Side-chain requirements of a minibinder against CheB

The target is the chemotaxis response regulator protein-glutamate methylesterase CheB from an Omnitrophica bacterium.

Target sequence: MMIKKILVIDDDATSVHLMQARLKEKGFEVIVANDGDVGLEKASVINPDLIILDVEMPRMNGYTFMTALKKDEKLKSTRVIVLTSNKDTAPIFARKGIKVYLIKPVDFDKLFEAIDMMSQLS

Starting sequence of the 73-residue minibinder: NPRPPTPAERAALEARLRKLNPIAARLKRKYIAFELIRRGGRRPIDPKAFAAFKVEENKYFPKWLAALRRLAA

Modelled complex:
């Protein structure tokens, strides 16, 4: 499946701005949210091909976001890449079907490899 | 597998996470800042600042992870 529309959910404005710029440079349509609640609302409207999700957010952690995402019939099969500063969060998200985790600060070569890999999976 | 939390336990865990989430987000930003300094190679990490960060991380991050793990049960 081709990935074209990406939603980036991260509370850090600098990280979001940089990621948006790098993804747009690669030809992706990029939508951003700095809060999990805003991210859920935007996901429902735009139906992204991929969500890139920071799990260490001040109002809503990534686990709470994933719980809400998986309860939504339209969004529950949306592909997700998790960004984390702590690898110990990875098992918590395994129950939600998350297969790809990247350690912050983001290495963009690794991010683009992960996006390519996700596009090969159905 | 541990049993899922009851509604009362879930509410208590969510209240705990509302308090711990901002702390975890700040610790994330500190970790990233140290990593960028280390990867940049232009100056050494201040060992006193890093030790203070590790004390704070050891105090709060396990509590945050435990609450998440319990909620995910």
């Amino acid at each position: 499946m081709m990935i074209k529309k990406i939603l980036v959910i991260d509370d850090d404005a600098t990280s979001v701005h940089l990621m948006q710029a790098r993804l747009k440079e690669k030809g992706f349509e990029v939508i951003v949210a700095n809060d999990g609640d805003v991210g859920l609302e935007k996901a429902s409207v735009i139906n992204p091909d991929l969500i890139i999700l920071d799990v260490e957010m001040p109002r809503m952690n990534g686990y709470t976001f994933m719980t809400a995402l998986k309860k939504d019939e339209k969004l529950k099969s949306t592909r997700v890449i998790v960004l984390t500063s702590n690898k110990d969060t990875a098992p918590i998200f395994a129950r939600k079907g998350i297969k790809v985790y990247l350690i912050k600060p983001v290495d963009f070569d690794k991010l683009f490899e992960a996006i390519d890999m996700m596009s090969q999976l159905s | 597998n541990p049993r899922p939390p009851t509604p009362a336990e879930r509410a208590a865990l969510e209240a705990r996470l509302r308090k711990l989430n901002p702390i975890a987000a700040r610790l994330k930003r500190k970790y990233i800042a140290f990593e960028l300094i280390r990867r940049g190679g232009r100056r050494p990490i201040d060992p006193k600042a890093f030790a203070a960060f590790k004390v704070e991380e050891n105090k709060y991050f396990p509590k945050w992870l435990a609450a998440l793990r319990r909620l995910a049960a």

All structures and effects on binding described here are a prediction model's estimates, presumably reasonable, and none has been measured.

1. The mutant A25L/R29V is predicted to be strongly damaging relative to the starting design, which remains the running best. Both positions lie in the binder's first helix, where A25 rests against target M57 and P58 and R29 forms a salt bridge with target D11. The mutant cannot be placed reliably on the target, so its new contacts are unknown. Leucine may crowd a spot suited to a methyl group, and valine cannot pair with a carboxylate, but the two effects cannot be separated.

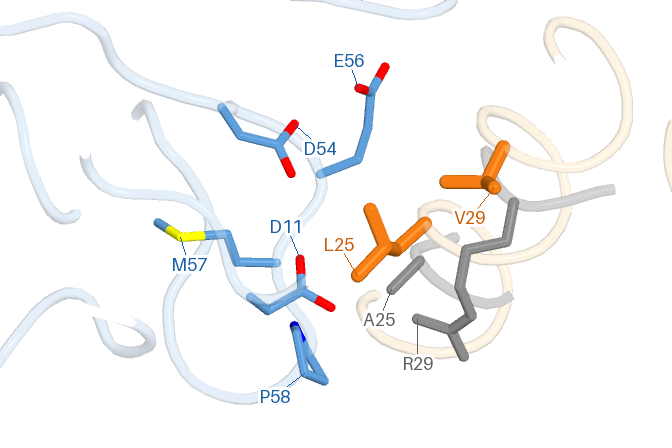
A25L/R29V overlaid on the earlier design's pose, with old side chains in gray, new ones in orange, and target D11, D54, E56, M57 and P58 in blue. Throughout, dashed lines are the polar contacts of just the one model drawn; the text counts only contacts that most of the models share.

2. K28E/I32F is predicted to be damaging and is not retained. In the running best, binder K28 forms salt bridges with target D11 and D54, donates a hydrogen bond to the backbone of target E56 and touches target S85. One turn along the helix, binder I32 lies against target K104 and P105. No dependable binding mode emerges for the mutant. Glutamate is probably repelled by the acidic cluster, although the contribution of the larger phenylalanine is unresolved.

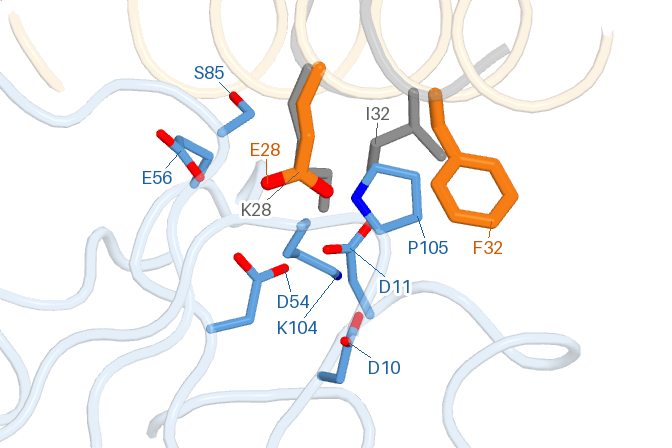
K28E/I32F superposed on the earlier pose, with target D10, D11, D54, E56, S85, K104 and P105.

3. For E14N, the predicted effect is severely damaging, and the starting design is kept. Binder E14 belongs to the first helix but has no persistent contact with the target, and yet the mutant loses a well-defined bound position. The contacts do not explain this result.

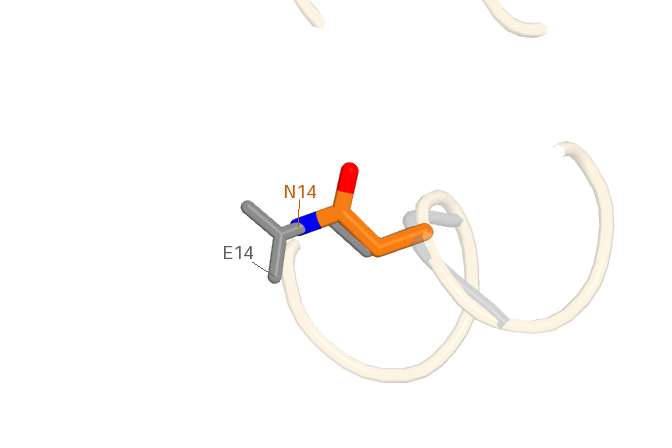
E14N on the earlier design's pose, with no target residue near enough to be drawn.

4. Paired mutations in the second helix, L65M/A72Q, are predicted to be highly damaging and are set aside. Binder L65 lies on target D88 and T89, while binder A72 meets target Y63 and hydrogen-bonds through its backbone to target R95. The mutant's placement is too uncertain to show what replaces these contacts. Flexible methionine may fit less snugly than leucine, or glutamine may be too large and polar beside the tyrosine ring; either could be responsible.

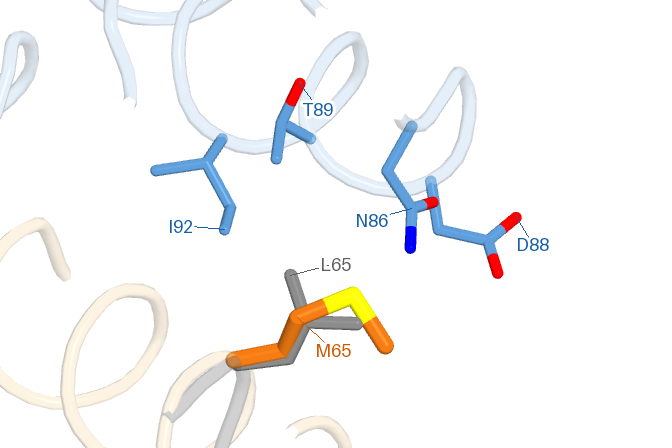
L65M laid onto the earlier pose beside target N86, D88, T89 and I92.

5. R39A is predicted to be strongly damaging, so the arginine stays. From the first helix, binder R39 leans against target P105 and donates a hydrogen bond to its backbone. Alanine has neither the reach nor a side-chain donor, and the mutant has no trustworthy docked arrangement. Because this mutation stands alone, it suggests that the arginine's hold on the target loop is an important anchor.

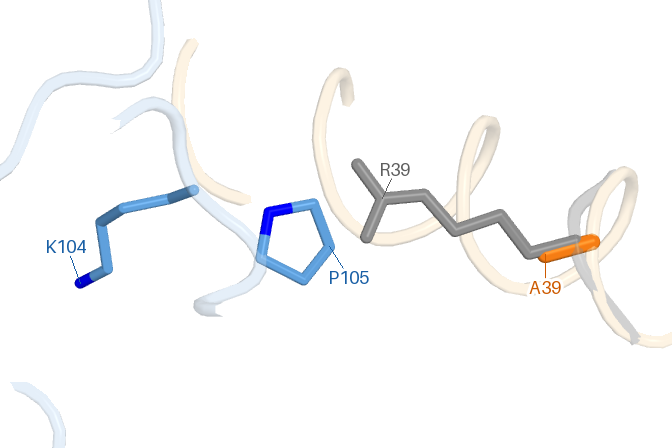
R39A shown in the earlier pose with target K104 and P105.

6. With N21L/K28W, the prediction is severely damaging, and neither mutation is kept. Binder N21 sits against target P58, and binder K28 reaches toward target D11 and D54. No reliable complex is obtained once both become hydrophobic. Tryptophan plausibly leaves the aspartates without a countercharge while adding considerable bulk, and leucine removes a polar amide, but their shares of the loss are unknown.

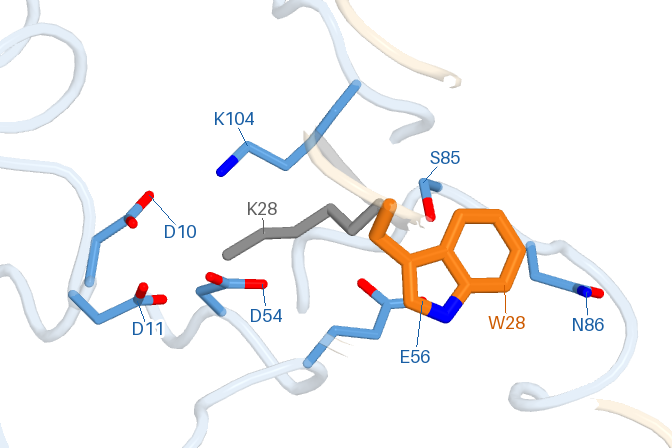
K28W overlaid on the earlier pose among target D10, D11, D54, E56, S85, N86 and K104.

7. The single mutation K28S is predicted to be highly damaging and is discarded. Serine is neutral and too short to reproduce the lysine's salt bridges to target D11 and D54, and the mutant's position on the target is undefined. So small a residue is unlikely to clash, which implies that losing the lysine's own interactions is enough to do the harm. Any relief of repulsion from nearby target K104 appears not to compensate.

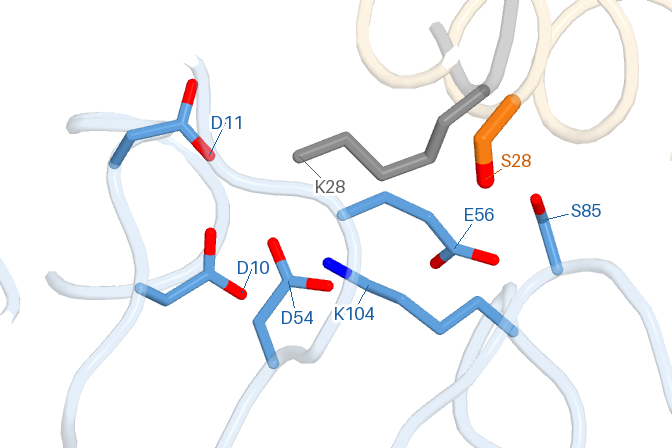
K28S in the earlier pose, surrounded by target D10, D11, D54, E56, S85 and K104.

8. N21Y/R39V is predicted to be strongly damaging, leaving the running best unchanged. Each original binder residue touches a target proline, N21 at P58 and R39 at P105, and no new contacts can be assigned with confidence. Valine, like alanine, cannot supply the arginine's hydrogen bond, which could account for the outcome. Whether tyrosine is acceptable at binder position 21 therefore remains open.

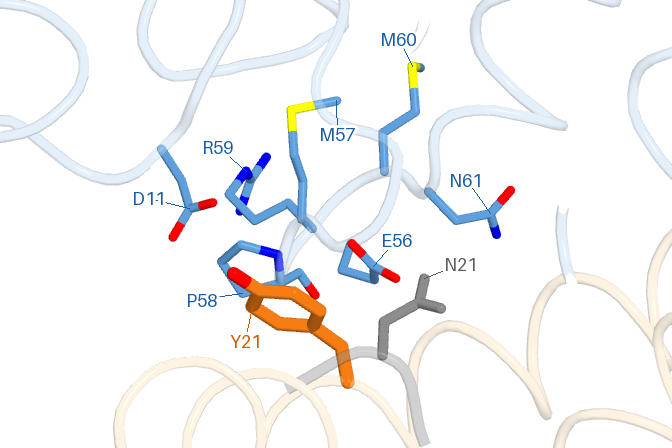
N21Y superposed on the earlier pose near target D11 and the stretch from E56 to N61.

9. Introducing two glutamates, K28E/L65E, is predicted to be severely damaging, and the mutant is dropped. It yields no credible bound structure, but the old contacts suggest a cause. Binder position 28 faces target D11 and D54, and binder position 65 faces target D88 and T89, so each new carboxylate would approach an existing one. Repulsion at either site, or the loss of leucine's nonpolar surface, may contribute.

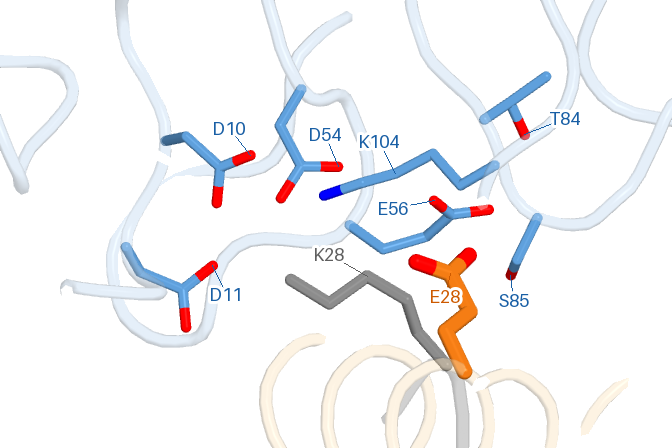
K28E laid onto the earlier pose with target D10, D11, D54, E56, T84, S85 and K104.

10. The aromatic pair N21W/K28Y is predicted to be highly damaging and is not carried forward. The mutant docks too uncertainly for either ring to be located. Tyrosine can donate a hydrogen bond, but it lacks the charge that binder K28 offers to target D11 and D54, in keeping with the serine result. Tryptophan might also crowd target P58, although this pair cannot establish that.

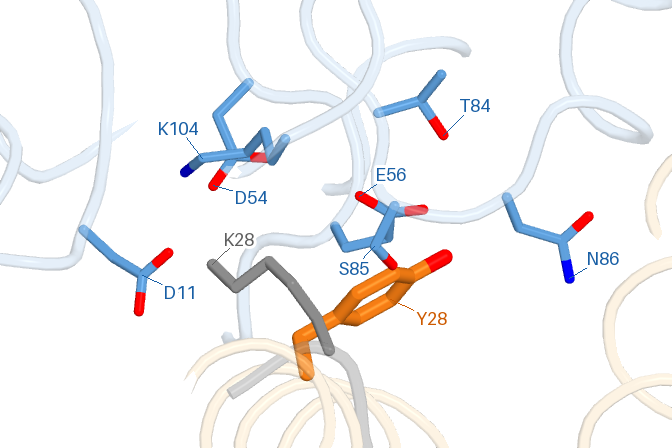
K28Y on the earlier pose, alongside target D11, D54, E56, T84, S85, N86 and K104.

11. P22A/L68Q, with a mutation in each helix, is predicted to be strongly damaging and is rejected. Binder P22 nestles against target P58, and binder L68 contacts target N61 and I92; the mutant has no settled placement for comparison. Alanine gives up the proline's ring surface and backbone rigidity, while glutamine brings a polar group toward an isoleucine. Either could loosen the fit.

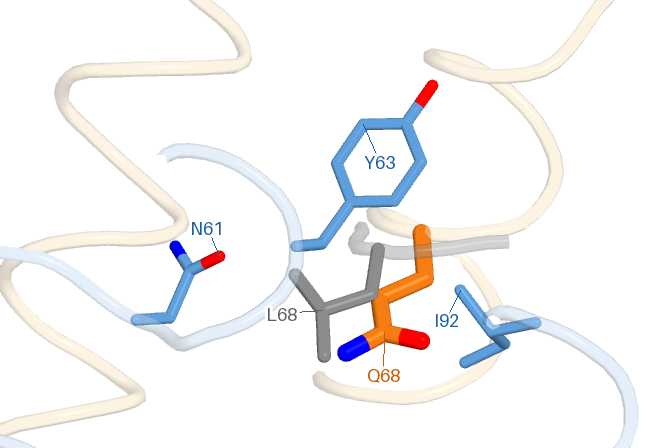
L68Q overlaid on the earlier pose next to target N61, Y63 and I92.

12. On its own, K28E is predicted to be severely damaging, and the lysine is retained. The charge that complements target D11 and D54 is reversed, and no reliable binding mode survives. Target K104 could in principle attract a glutamate, but the acidic residues seem to dominate this pocket. The loss is larger than for K28E/I32F, a difference that the available contacts do not explain.

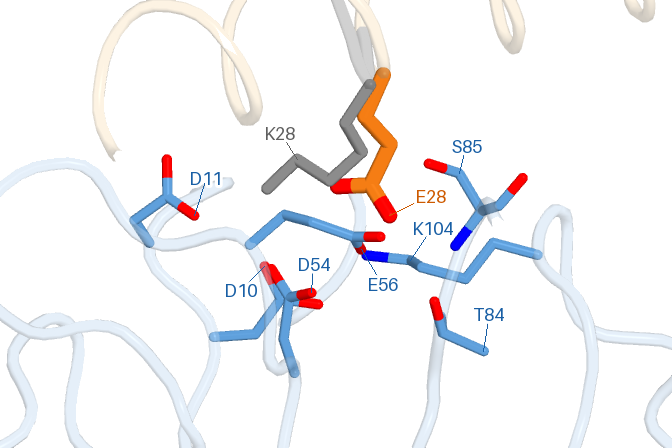
K28E in the earlier pose, facing target D10, D11, D54, E56, T84, S85 and K104.

13. A25D is predicted to be highly damaging, so the starting design remains the running best. The methyl group of binder A25 fits against the nonpolar side chains of target M57 and P58. Although the mutant cannot be positioned with confidence, aspartate here would probably be partly buried and close to target D11 and E56. Together with A25L/R29V, this suggests a preference for a small, uncharged residue.

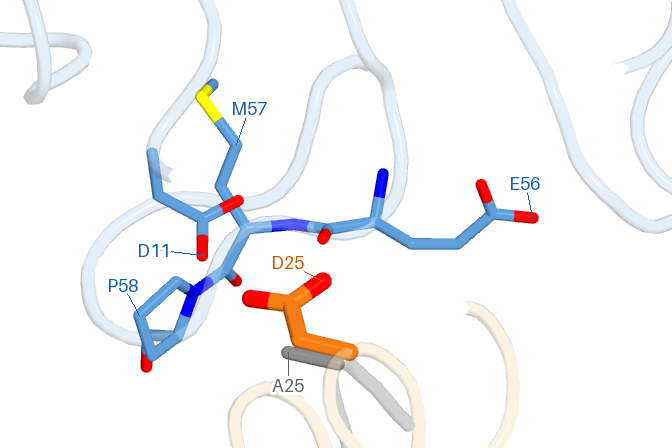
A25D superposed on the earlier pose with target D11, E56, M57 and P58.

14. For R39I/F61L, the predicted outcome is strongly damaging, and both mutations are abandoned. Binder R39 engages target P105, and binder F61, in the second helix, rests on target N86. The mutant's contacts are indeterminate. Isoleucine offers hydrophobic surface but no side-chain hydrogen bond, so the result agrees with the other replacements of R39 and says little about leucine at position 61.

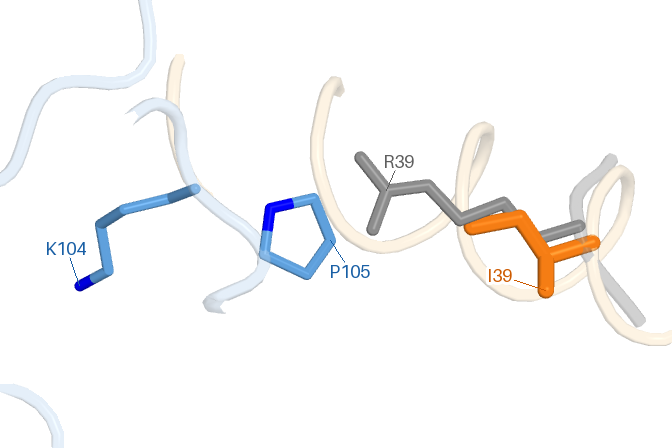
R39I laid onto the earlier pose beside target K104 and P105.

15. Y31K/F61M is predicted to be advantageous and becomes the running best. Binder Y31 simply lies against target S85, whereas K31 keeps that contact and adds a hydrogen bond to the serine's backbone. In the second helix, binder M61 only grazes target N86, on which the phenylalanine rests. A flexible lysine is well suited to reaching an exposed loop carbonyl, so the new bond is a plausible source of the gain, but neither mutation is tested alone and the credit belongs to the pair.

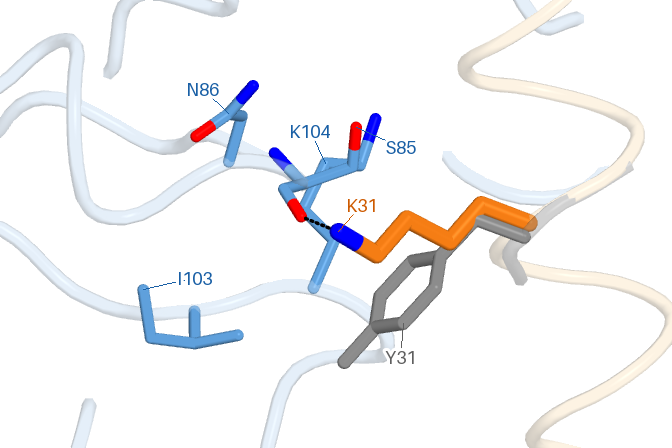
Y31K with target S85, N86, I103 and K104.

16. Added to Y31K/F61M, I32Y is predicted to be severely damaging and is not kept. Binder I32 presents a compact aliphatic surface to target K104 and P105, and with tyrosine no dependable complex forms. The longer ring may not fit, or its hydroxyl may lack a partner. Phenylalanine here, seen only with K28E, does not deepen that mutation's loss, so a general penalty on aromatic residues is not established.

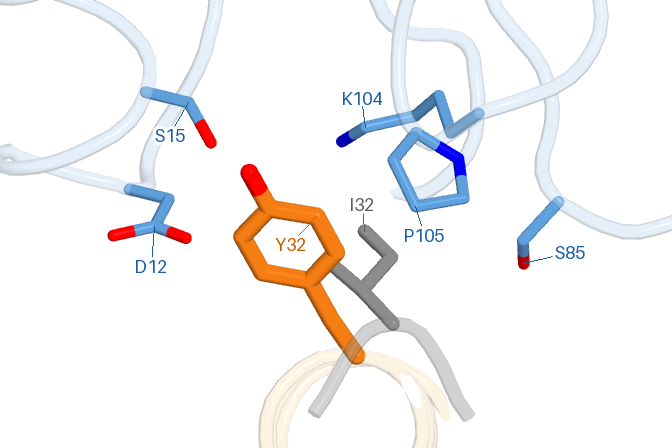
I32Y with target D12, S15, S85, K104 and P105.

17. In the Y31K/F61M background, E14N is predicted to be strongly advantageous and joins the running best. Neither glutamate nor asparagine makes a lasting target contact, and the differences appear elsewhere. Binder N21 gains a hydrogen bond to the backbone of target R59, binder A24 meets target E56, and binder W64 reaches target V55, while binder L71 loses its contact and backbone hydrogen bond with target Y63. Removing a negative charge might ease the approach to an acidic surface, but that alone cannot explain why the same mutation is severely damaging in the starting design. Its predicted effect depends on the surrounding sequence.

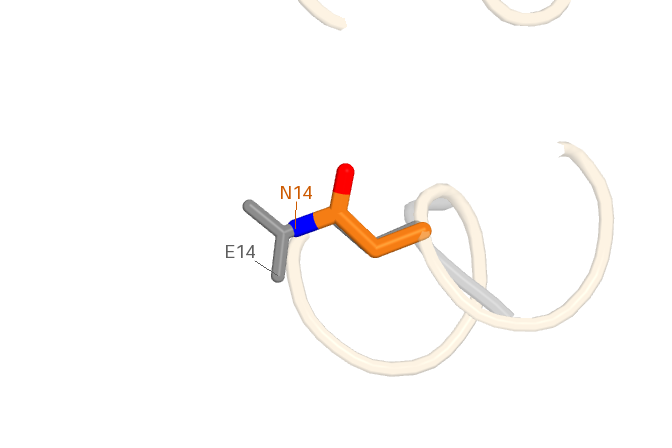
E14N in close-up, with no target residue within drawing range.

The best design overall is E14N/Y31K/F61M, which is predicted to be far better than the start and has a confidently modelled interface.

Final sequence: NPRPPTPAERAALNARLRKLNPIAARLKRKKIAFELIRRGGRRPIDPKAFAAFKVEENKYMPKWLAALRRLAA

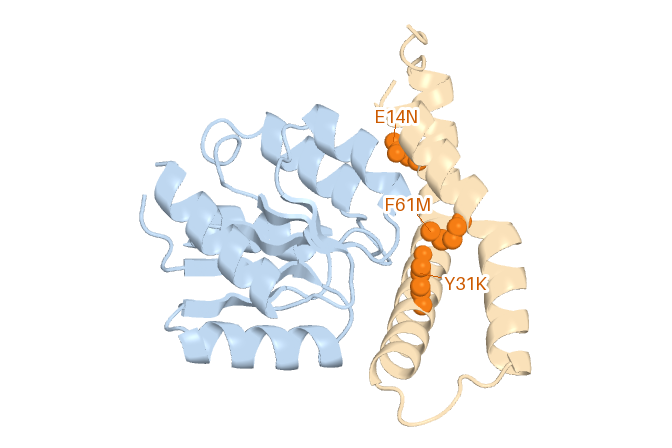
The whole final complex, with the target in pale blue, the binder in pale orange, and the side chains of E14N/Y31K/F61M as orange spheres.

The predictions favor a binder whose first helix answers the target's acidic cluster with positive charge. In the final model, binder K28 forms salt bridges with target D10, D11 and D54, supported by binder R29 at target D11. Polar side chains that reach loop backbones also appear to suit this site: binder R39 bonds to target P105, K31 to target S85, and N21 to target R59. Around them, compact nonpolar residues cover the target's prolines, with binder P22 and A25 at target P58, and binder I32 and L36 at target P105.

The second helix adds a mostly nonpolar face, with binder W64 on target V55, E56 and T89, binder L65 on target D88 and T89, binder L68 and A72 on target Y63, and binder R69 on target I92. Its individual requirements are less certain, because its residues are mutated only in pairs or not at all.

The predictions argue most clearly against a neutral or acidic residue at binder position 28, a nonpolar replacement for R39, aspartate at position 25 and tyrosine at position 32. They favor keeping K31 and M61 together, and favor asparagine at position 14 only in their company, so even a mutation outside the interface is best judged in the sequence that will carry it.